Biochemist: Our target is an anti-sigma regulatory factor (a Ser/Thr protein kinase) from Actinomadura, possibly one domain of the full protein: MNGLTGVIGSRPQQRPEFETGPVPYTIGKQTSEANEPTEAMVEHSVQGIFADLPPEVRGIVTRVAMELIRNAQWYGQAPAGVFLPDGPAVTLFLGWATDEREMVKYPLVMVGDRNPEMPTVQESTRTGLKRVISQTHRCGAVRTGGGKRAWAIVDPQPR
The binder is a nanobody, numbered sequentially from its first residue, and it starts as: EVQLVESGGGLVQAGDSLRLSCTASGRTDRPLSTAWFRQAPGKEREFVSVIERVFGETDYADSVRGRFSISADSAKNTVYLQMNSLKPEDTAVYYCAVTDKFLFDTSRRRDKYQHWGQGTQVTVSS

Predicted complex (target, then binder):
């Protein structure tokens, strides 16, 4: 079945590059969580929770997670003079997000930090965020009481 | 099949403190979010505080911020609400509620919580 205008996937301008708001799908209970994660910890967690996914997809998830973590480490510090309760500066969540209408289950990465300022993709110093956008099905961020949570949803199948 | 038991309510004087507890049973894992709501006579049930397990984030209604503190003890599957500097207007039945869904910016909405306790009365006299 062909679309009305031909190749549908040739128009990237139709999709939001970086969404503002919560993860738009149902988040499942099978999860892996880490405070202040190292790359080795991320790799280990991805291998565990996403064992049934193709290695190429697990590689994408790992790279996306590391870009979001680096972004949080670099830009996610609490504003000067703001006192926050004890807790980690960066937290990683790995899990599954289900689009129940399409019956598709996506790898989900969320990274929480201490800076509620929402990122912009226009900054040249945010090249990691551009890489996240290019490697994910959907991504975005949402403000929280003590910071923000960046999230990314990865296609479960390689191209 | 989740059962929530609140405790720690009572009658106190203005300026006193109380600590409420909410213990979840019927499951081996902790709920993702646990919130306290309260209902004064003749009023709608209103948000008080919430704690989210994964990121450790908390939120408070403006009327209690700085006076109330929410915390969790994962070993006991229990969430606490420490209520300091109590005022007569804090008089209400306090309910705990839980969900296993990430609520993000909707965590103050009571319709987002699936399981509720029976409530515990807090009365603060002048």
């Amino acid at each position: 079945m062909n679309g009305l205008t031909g190749v549908i996937g040739s128009r990237p301008q139709q999709r939001p590059e970086f969404e503002t708001g919560p993860v738009p799908y149902t988040i499942g209970k099978q999860t892996s969580e880490a405070n202040e994660p190292t790359e080795a910890m991320v790799e280990h967690s991805v291998q565990g929770i996403f064992a049934d996914l193709p290695p190429e997809v697990r590689g994408i998830v790992t790279r996306v997670a590391m870009e979001l973590i680096r972004n949080a480490q670099w830009y996610g510090q609490a504003p000067a003079g703001v006192f926050l309760p004890d807790g980690p500066a960066v937290t990683l969540f790995l899990g599954w997000a289900t689009d129940e209408r399409e019956m598709v289950k996506y790898p989900l990465v969320m990274v929480g930090d201490r800076n509620p300022e929402m990122p912009t993709v226009q900054e040249s110093t945010r090249t990691g965020l551009k890489r996240v956008i290019s490697q994910t099905h959907r991504c975005g961020a949402v403000r929280t009481g003590g910071g923000k949570r960046a999230w990314a949803i990865v296609d479960p199948q390689p191209r | 099949e989740v059962q929530l038991v609140e405790s720690g309510g009572g009658l106190v004087q203005a300026g006193d403190s109380l600590r409420l507890s909410c213990t979840a049973s019927g499951r081996t894992d902790r709920p993702l979010s646990t919130a306290w709501f309260r209902q004064a006579p003749g009023k709608e049930r209103e948000f008080v505080s919430v704690i989210e397990r994964v990121f450790g984030e908390t939120d408070y209604a403006d009327s209690v911020r700085g006076r109330f503190s929410i915390s969790a003890d994962s070993a006991k599957n229990t969430v606490y609400l420490q209520m300091n500097s109590l005022k007569p207007e804090d008089t209400a039945v306090y309910y705990c509620a839980v969900t296993d869904k990430f609520l993000f910016d909707t965590s103050r909405r009571r319709d987002k919580y699936q399981h509720w306790g029976q409530g515990t009365q807090v009365t603060v006299s002048s």
Where does it sit, and how far can we trust what follows?

Structural biologist: Everything here about structure or binding is computed; none of it has been measured. In the starting model, the nanobody's second and third CDR loops cover a patch of target strands and neighboring loops. The strands supply greasy residues such as Phe93 and Met110, along with the charged Glu33 and Arg149. The loops supply Ile27, Lys29 and Thr144, among others. On the binder, Glu52 and Glu57 form salt bridges with target Arg149, and Arg53 forms one with target Glu33. Val54, Phe55, Phe102 and Phe104 provide the hydrophobic contacts.

Biochemist: Take the second CDR loop first. With respect to the target, does the glutamate 57 to aspartate variant bind more tightly than the starting design?

Structural biologist: Yes, tighter binding is predicted, so Asp57 joins the template. Glu57 bonds to target Thr144 and pairs with Arg149; Asp57 keeps only the Arg149 salt bridge. The pose shifts, though. Binder Leu32 and the backbone of Asp100 now meet target Ile27, while Glu52 loses its own bridge to Arg149. My inference is that a shorter acid keeps the useful charge while letting the loops resettle.

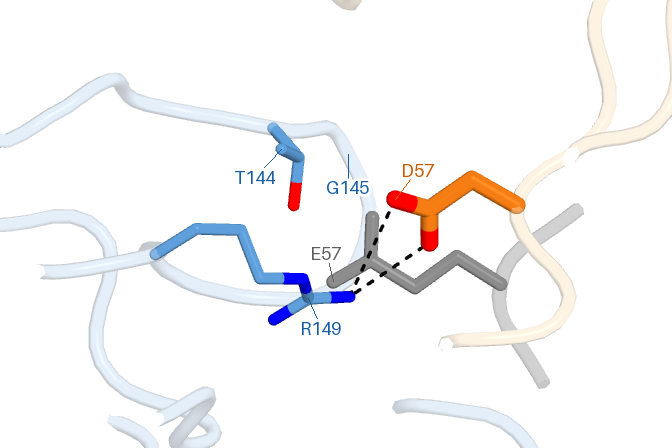
Close-up of glutamate 57 to aspartate, with the old side chain in gray, the new one in orange, and target residues Thr144, Gly145 and Arg149 in blue. In every panel, a dashed line is a polar contact in that particular model; the discussion ignores those that don't recur across predictions.

Biochemist: Now the third CDR loop. Give me a call on aspartate 100 to glutamate: keep, cut, or indifferent?

Structural biologist: Cut; binding is predicted to be far worse. Asp100 shares a backbone-to-backbone hydrogen bond with target Ile27, and Glu100 hardly reaches that residue. The charge is unchanged, so the extra length may be what disturbs the loop.

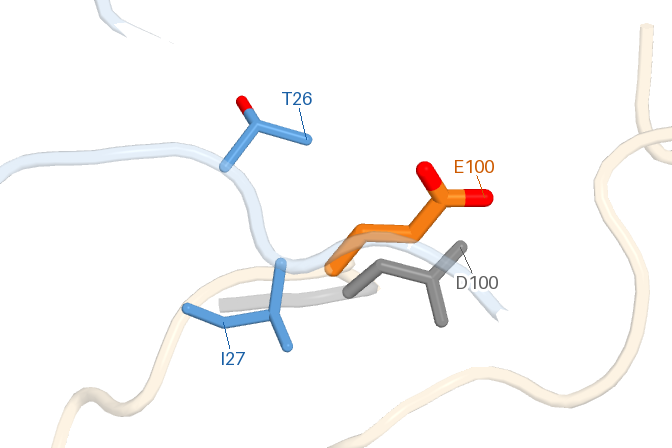
Close-up of aspartate 100 to glutamate beside target residues Thr26 and Ile27.

Biochemist: Next, a triple: lysine 101 to arginine, phenylalanine 102 to leucine and aspartate 105 to arginine. Does that make a better or a worse binder?

Structural biologist: A much worse one, by prediction. In the template, Lys101 lies against target Tyr25 and Thr26, Phe102 fills in against Ile27, Phe93 and Met110, and Asp105 only grazes Pro22 and Val142. The model of the triple is too uncertain to show what replaces those contacts, and the round can't say which substitution is to blame.

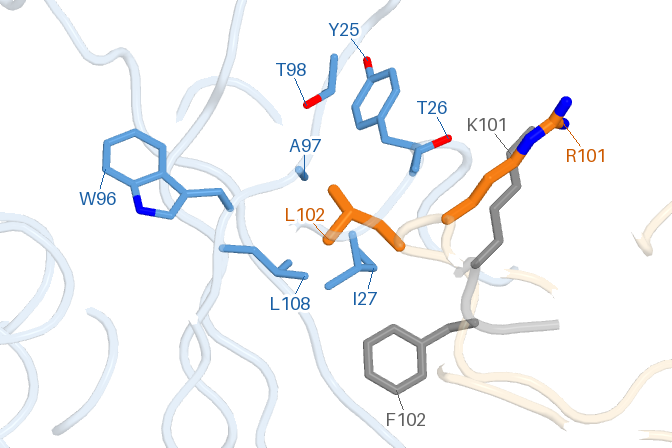
Close-up of lysine 101 to arginine and phenylalanine 102 to leucine, laid onto the earlier pose, with target residues including Tyr25, Thr26, Ile27 and Leu108.

Biochemist: Then take one of those alone. Does aspartate 105 to arginine help or hurt?

Structural biologist: It hurts, and the predicted loss is large. Asp105 makes only slight contact with the target, yet Arg105 on its own leaves no binding arrangement to rely on. Swapping a short acid for a long base is a drastic change, which may be reason enough. It could also account for the triple's failure, though that doesn't clear the other two substitutions.

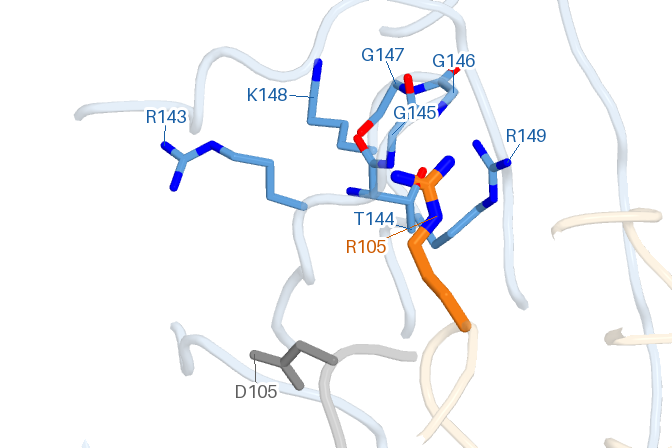
Close-up of aspartate 105 to arginine, laid onto the earlier pose, with target residues including Arg143, Thr144, Lys148 and Arg149.

Biochemist: With respect to the target, does combining leucine 32 to isoleucine, valine 54 to tyrosine and aspartate 57 to glutamine bind more tightly than the template?

Structural biologist: No; predicted binding is far weaker. Leu32 touches target Ile27, Val54 nestles against Glu33 and Phe93, and Asp57 pairs with Arg149. Glutamine has no charge to keep that last bridge, a plausible part of the loss. With three substitutions at once and no dependable pose, the blame can't be divided.

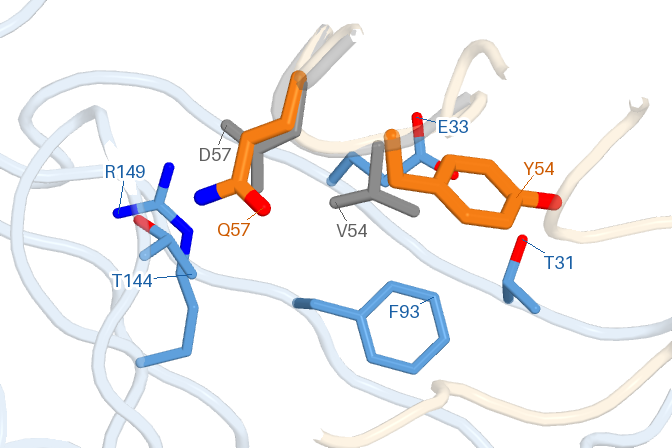
Close-up of valine 54 to tyrosine and aspartate 57 to glutamine, laid onto the earlier pose, with target residues Thr31, Glu33, Phe93, Thr144 and Arg149.

Biochemist: Give me a call on leucine 32 to methionine, arginine 53 to leucine and phenylalanine 55 to leucine together: keep, cut, or indifferent?

Structural biologist: Cut; the predicted drop is large. Arg53 bridges to target Glu33, which an uncharged leucine can't do. Phe55 packs against Thr91, Met110, Gly112 and Arg149, and leucine offers less surface there. Either loss could matter, but the round doesn't separate them.

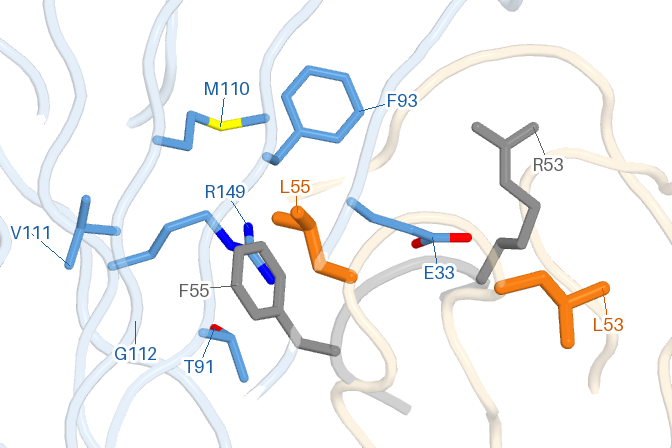
Close-up of arginine 53 to leucine and phenylalanine 55 to leucine, with target residues including Glu33, Thr91, Phe93, Met110 and Arg149.

Biochemist: Back to position 105. Would aspartate 105 to methionine give a better or a worse binder?

Structural biologist: Far worse, according to the predictions. Asp105 still has only its faint contact with target Pro22 and Val142, and the methionine version settles into no trustworthy pose. Arginine and methionine are both longer than aspartate and both lack its negative charge, so size or charge could be the problem. The contacts don't decide between them.

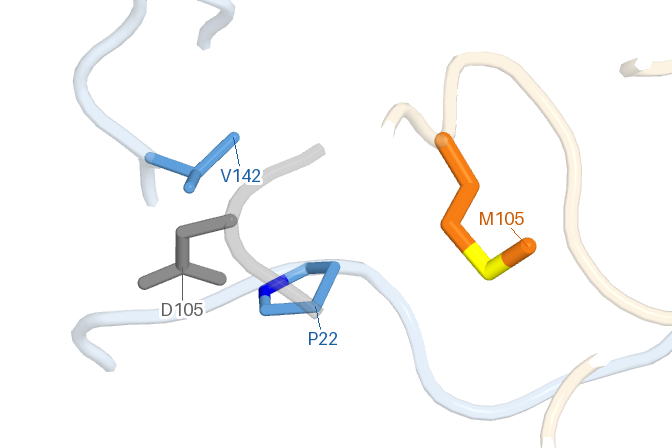
Close-up of aspartate 105 to methionine, laid onto the earlier pose, with target residues Pro22 and Val142.

Biochemist: Does lysine 101 to tyrosine help or hurt?

Structural biologist: It hurts badly, as modelled. Lys101 rests against target Tyr25 and Thr26, and no clear placement emerges for Tyr101. The substitution trades a flexible, positively charged chain for a rigid aromatic ring, and this spot may not accommodate that.

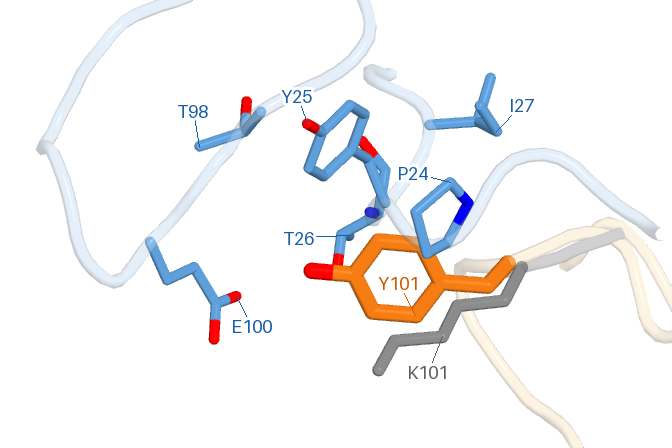
Close-up of lysine 101 to tyrosine, laid onto the earlier pose, with target residues including Tyr25, Thr26, Ile27 and Glu100.

Biochemist: With respect to the target, does the phenylalanine 104 to leucine variant bind more tightly than the template?

Structural biologist: No, it is predicted to bind much more weakly. Phe104 is a broad contact, touching target Pro22, Met110, Val142, Thr144 and Arg149. Leucine is also greasy but smaller and not aromatic, so it probably can't cover the same ground.

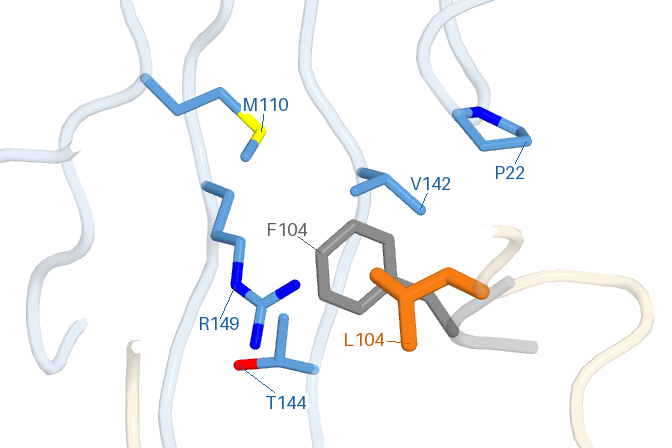
Close-up of phenylalanine 104 to leucine, with target residues Pro22, Met110, Val142, Thr144 and Arg149.

Biochemist: Valine 54 to asparagine: keep, cut, or indifferent?

Structural biologist: Cut; the model expects far worse binding. Val54 sits against target Glu33 and the ring of Phe93. Asparagine is close to valine in size but polar, so lost greasy contact with Phe93 is a reasonable suspect.

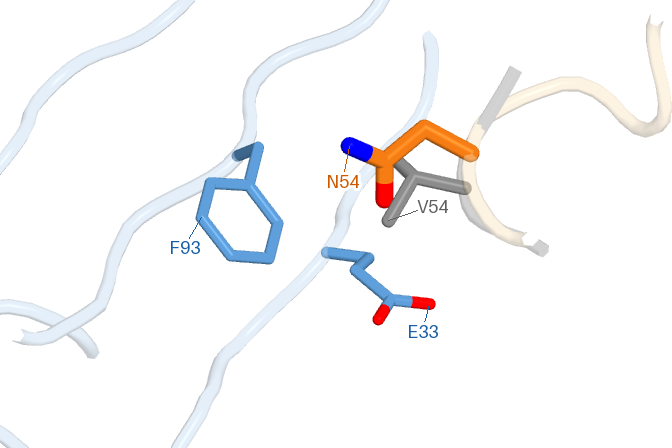
Close-up of valine 54 to asparagine, laid onto the earlier pose, with target residues Glu33 and Phe93.

Biochemist: Now phenylalanine 55 to leucine by itself. Is the result a better or a worse binder?

Structural biologist: A far worse one, by prediction. This single substitution is enough to spoil the template, so it could account for the earlier triple that contained it. Phe55 spans target Thr91, Met110, Gly112 and Arg149, and the smaller, non-aromatic leucine likely leaves part of that surface uncovered.

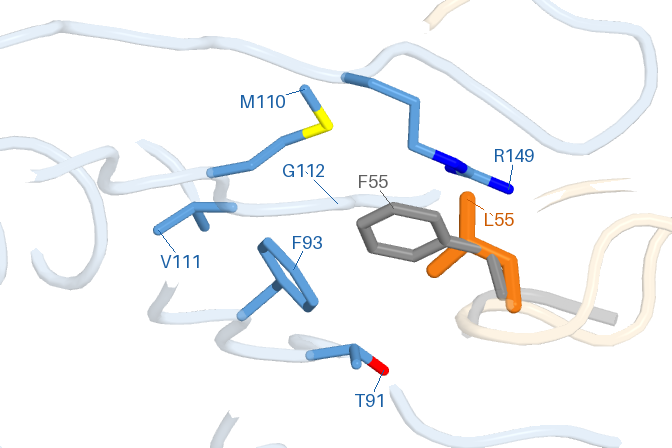
Close-up of phenylalanine 55 to leucine, laid onto the earlier pose, with target residues including Thr91, Phe93, Met110, Gly112 and Arg149.

Biochemist: Does lysine 101 to threonine help or hurt?

Structural biologist: It hurts, again with a large predicted loss. Threonine is short and uncharged, so it probably can't replace lysine's contact with target Tyr25 and Thr26. Tyrosine and threonine differ greatly in size, but both give up the positive charge.

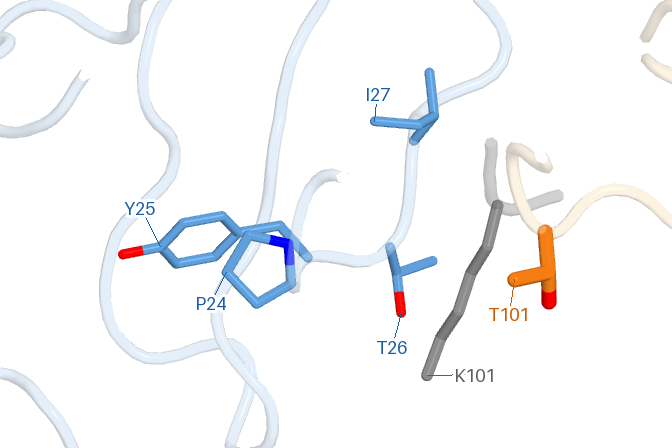
Close-up of lysine 101 to threonine, with target residues Pro24, Tyr25, Thr26 and Ile27.

Biochemist: With respect to the target, does leucine 32 to tyrosine, with lysine 101 to arginine and phenylalanine 102 to leucine, bind more tightly than the template?

Structural biologist: Yes, tighter binding is predicted, and all three substitutions enter the template. Tyr32 hydrogen-bonds to target Thr31. The Arg101 side chain hydrogen-bonds to the backbone of Ile27 and lies along Lys29. Leu102 keeps Ile27 and Phe93 but gives up Met110. The pose shifts too: Glu52 regains its bridge to Arg149, and Asp57 adds a hydrogen bond to Thr144, while Asp100 loses its backbone bond to Ile27. The new polar contacts may outweigh what is lost, but the credit belongs to the set. Arg101 and Leu102 failed earlier in the company of Arg105, so context matters.

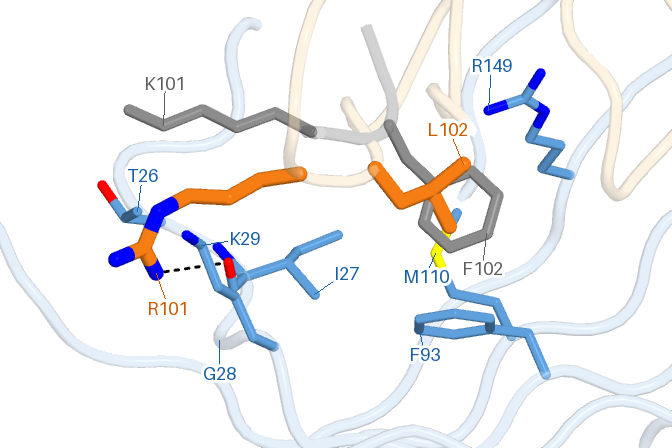
Close-up of lysine 101 to arginine and phenylalanine 102 to leucine, the old binder laid onto the new pose, with target residues including Ile27, Lys29, Phe93 and Met110.

Biochemist: On that template, phenylalanine 55 to tryptophan: keep, cut, or indifferent?

Structural biologist: Cut; predicted binding falls sharply. Phe55 now touches target Thr91, Phe93, Gly112 and Arg149. Tryptophan is aromatic too, but bulkier, and may simply be too large for the space.

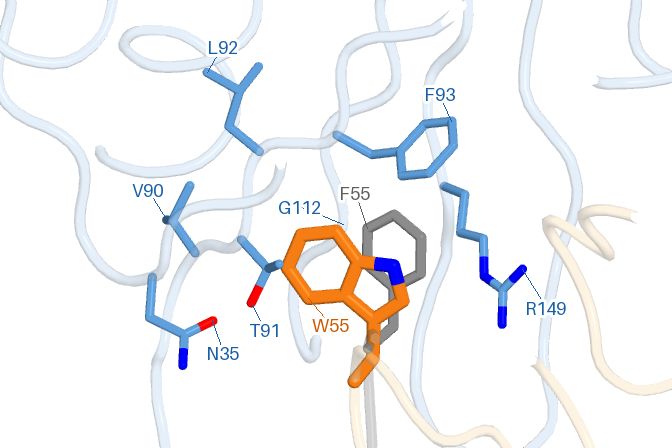
Close-up of phenylalanine 55 to tryptophan, laid onto the earlier pose, with target residues including Asn35, Thr91, Phe93, Gly112 and Arg149.

Biochemist: What about arginine 101 to lysine, leucine 102 to phenylalanine and aspartate 111 to glutamate: a better or a worse binder?

Structural biologist: Much worse, the predictions say. Phe102 recovers Met110 alongside Ile27 and Phe93, but Lys101 holds no steady contact with the target. Residue 111 has none before or after. Losing arginine's contacts with Ile27 and Lys29 fits the decline, though the three changes came together.

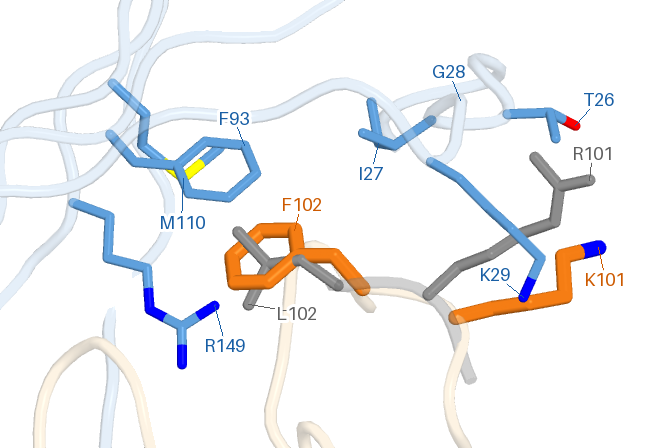
Close-up of arginine 101 to lysine and leucine 102 to phenylalanine, with target residues including Ile27, Lys29, Phe93 and Met110.

Biochemist: Does the trio of tyrosine 32 to lysine, arginine 101 to asparagine and leucine 102 to isoleucine help or hurt?

Structural biologist: It hurts, with a large predicted loss. At stake are Tyr32's bond to target Thr31, Arg101's contacts with Ile27 and Lys29, and Leu102's packing on Ile27 and Phe93. Asparagine is shorter than arginine and uncharged, so it is a likely contributor, but the round doesn't isolate it.

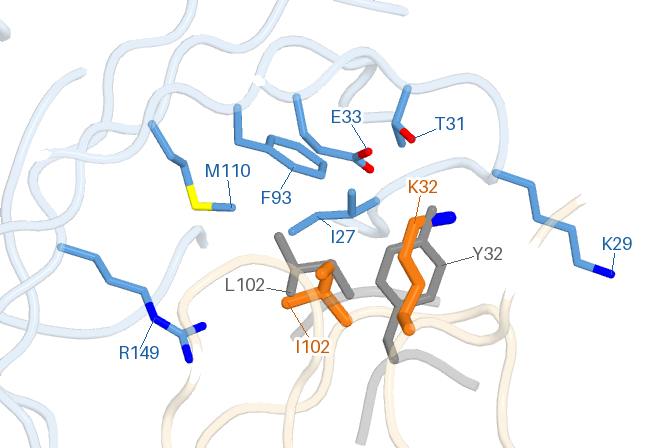
Close-up of tyrosine 32 to lysine and leucine 102 to isoleucine, with target residues including Ile27, Lys29, Thr31, Phe93 and Met110.

Biochemist: With respect to the target, does the phenylalanine 55 to tyrosine variant bind more tightly than the template?

Structural biologist: No; binding is predicted to be far weaker. Tyrosine keeps the ring and adds only a hydroxyl, so a polar group may be unwelcome where Phe55 meets Thr91, Phe93, Gly112 and Arg149. The model gives no reliable pose to confirm it.

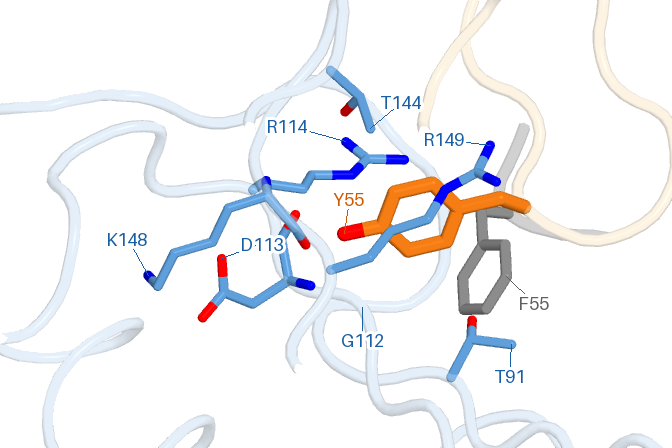
Close-up of phenylalanine 55 to tyrosine, laid onto the earlier pose, with target residues including Thr91, Gly112, Asp113, Thr144 and Arg149.

Biochemist: So which design stands at the end?

Structural biologist: The template carrying Tyr32, Asp57, Arg101 and Leu102. It is predicted to bind far better than the starting design, with moderate confidence in its modelled interface: EVQLVESGGGLVQAGDSLRLSCTASGRTDRPYSTAWFRQAPGKEREFVSVIERVFGDTDYADSVRGRFSISADSAKNTVYLQMNSLKPEDTAVYYCAVTDRLLFDTSRRRDKYQHWGQGTQVTVSS

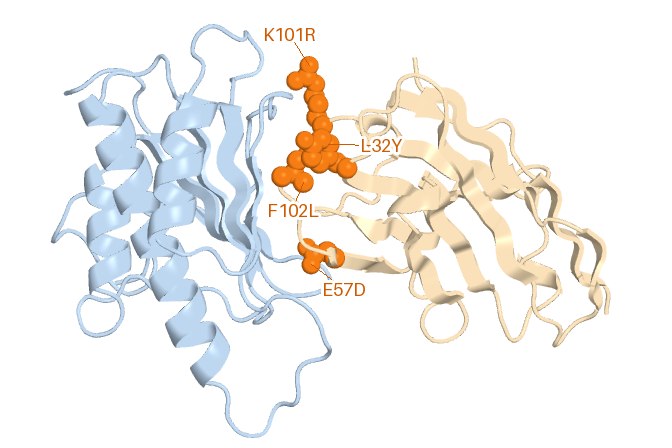
The whole final complex, target in pale blue and binder in pale orange, with the side chains that differ from the start shown as orange spheres.

Biochemist: What, then, does this target want from a binder?

Structural biologist: The predictions favor a greasy center ringed by matched charges. Position 55 wants phenylalanine exactly: leucine, tryptophan and tyrosine each fail alone. Position 104 also favors phenylalanine, which in the final model reaches target Val23, Tyr25, Ile27, Leu108, Met110 and Trp151; leucine is a poor substitute. Position 54 suits a small greasy valine, and polar asparagine should be avoided.

Around that center, an acid at 57 serves target Arg149, with aspartate predicted better than glutamate. Glu52 also pairs with Arg149, and Arg53 with Glu33; Glu52 was never varied, and Arg53 only within a group, so keeping them is prudent rather than proven. Position 101 favors a long, positively charged chain. Tyrosine and threonine fail there alone, while arginine looks best alongside Tyr32 and Leu102, whose separate contributions remain unknown.

Finally, leave Asp100 and Asp105 alone. They contact the target little or not at all through their side chains, yet glutamate at 100, and arginine or methionine at 105, are each predicted to be very costly. A quiet position isn't necessarily a free one.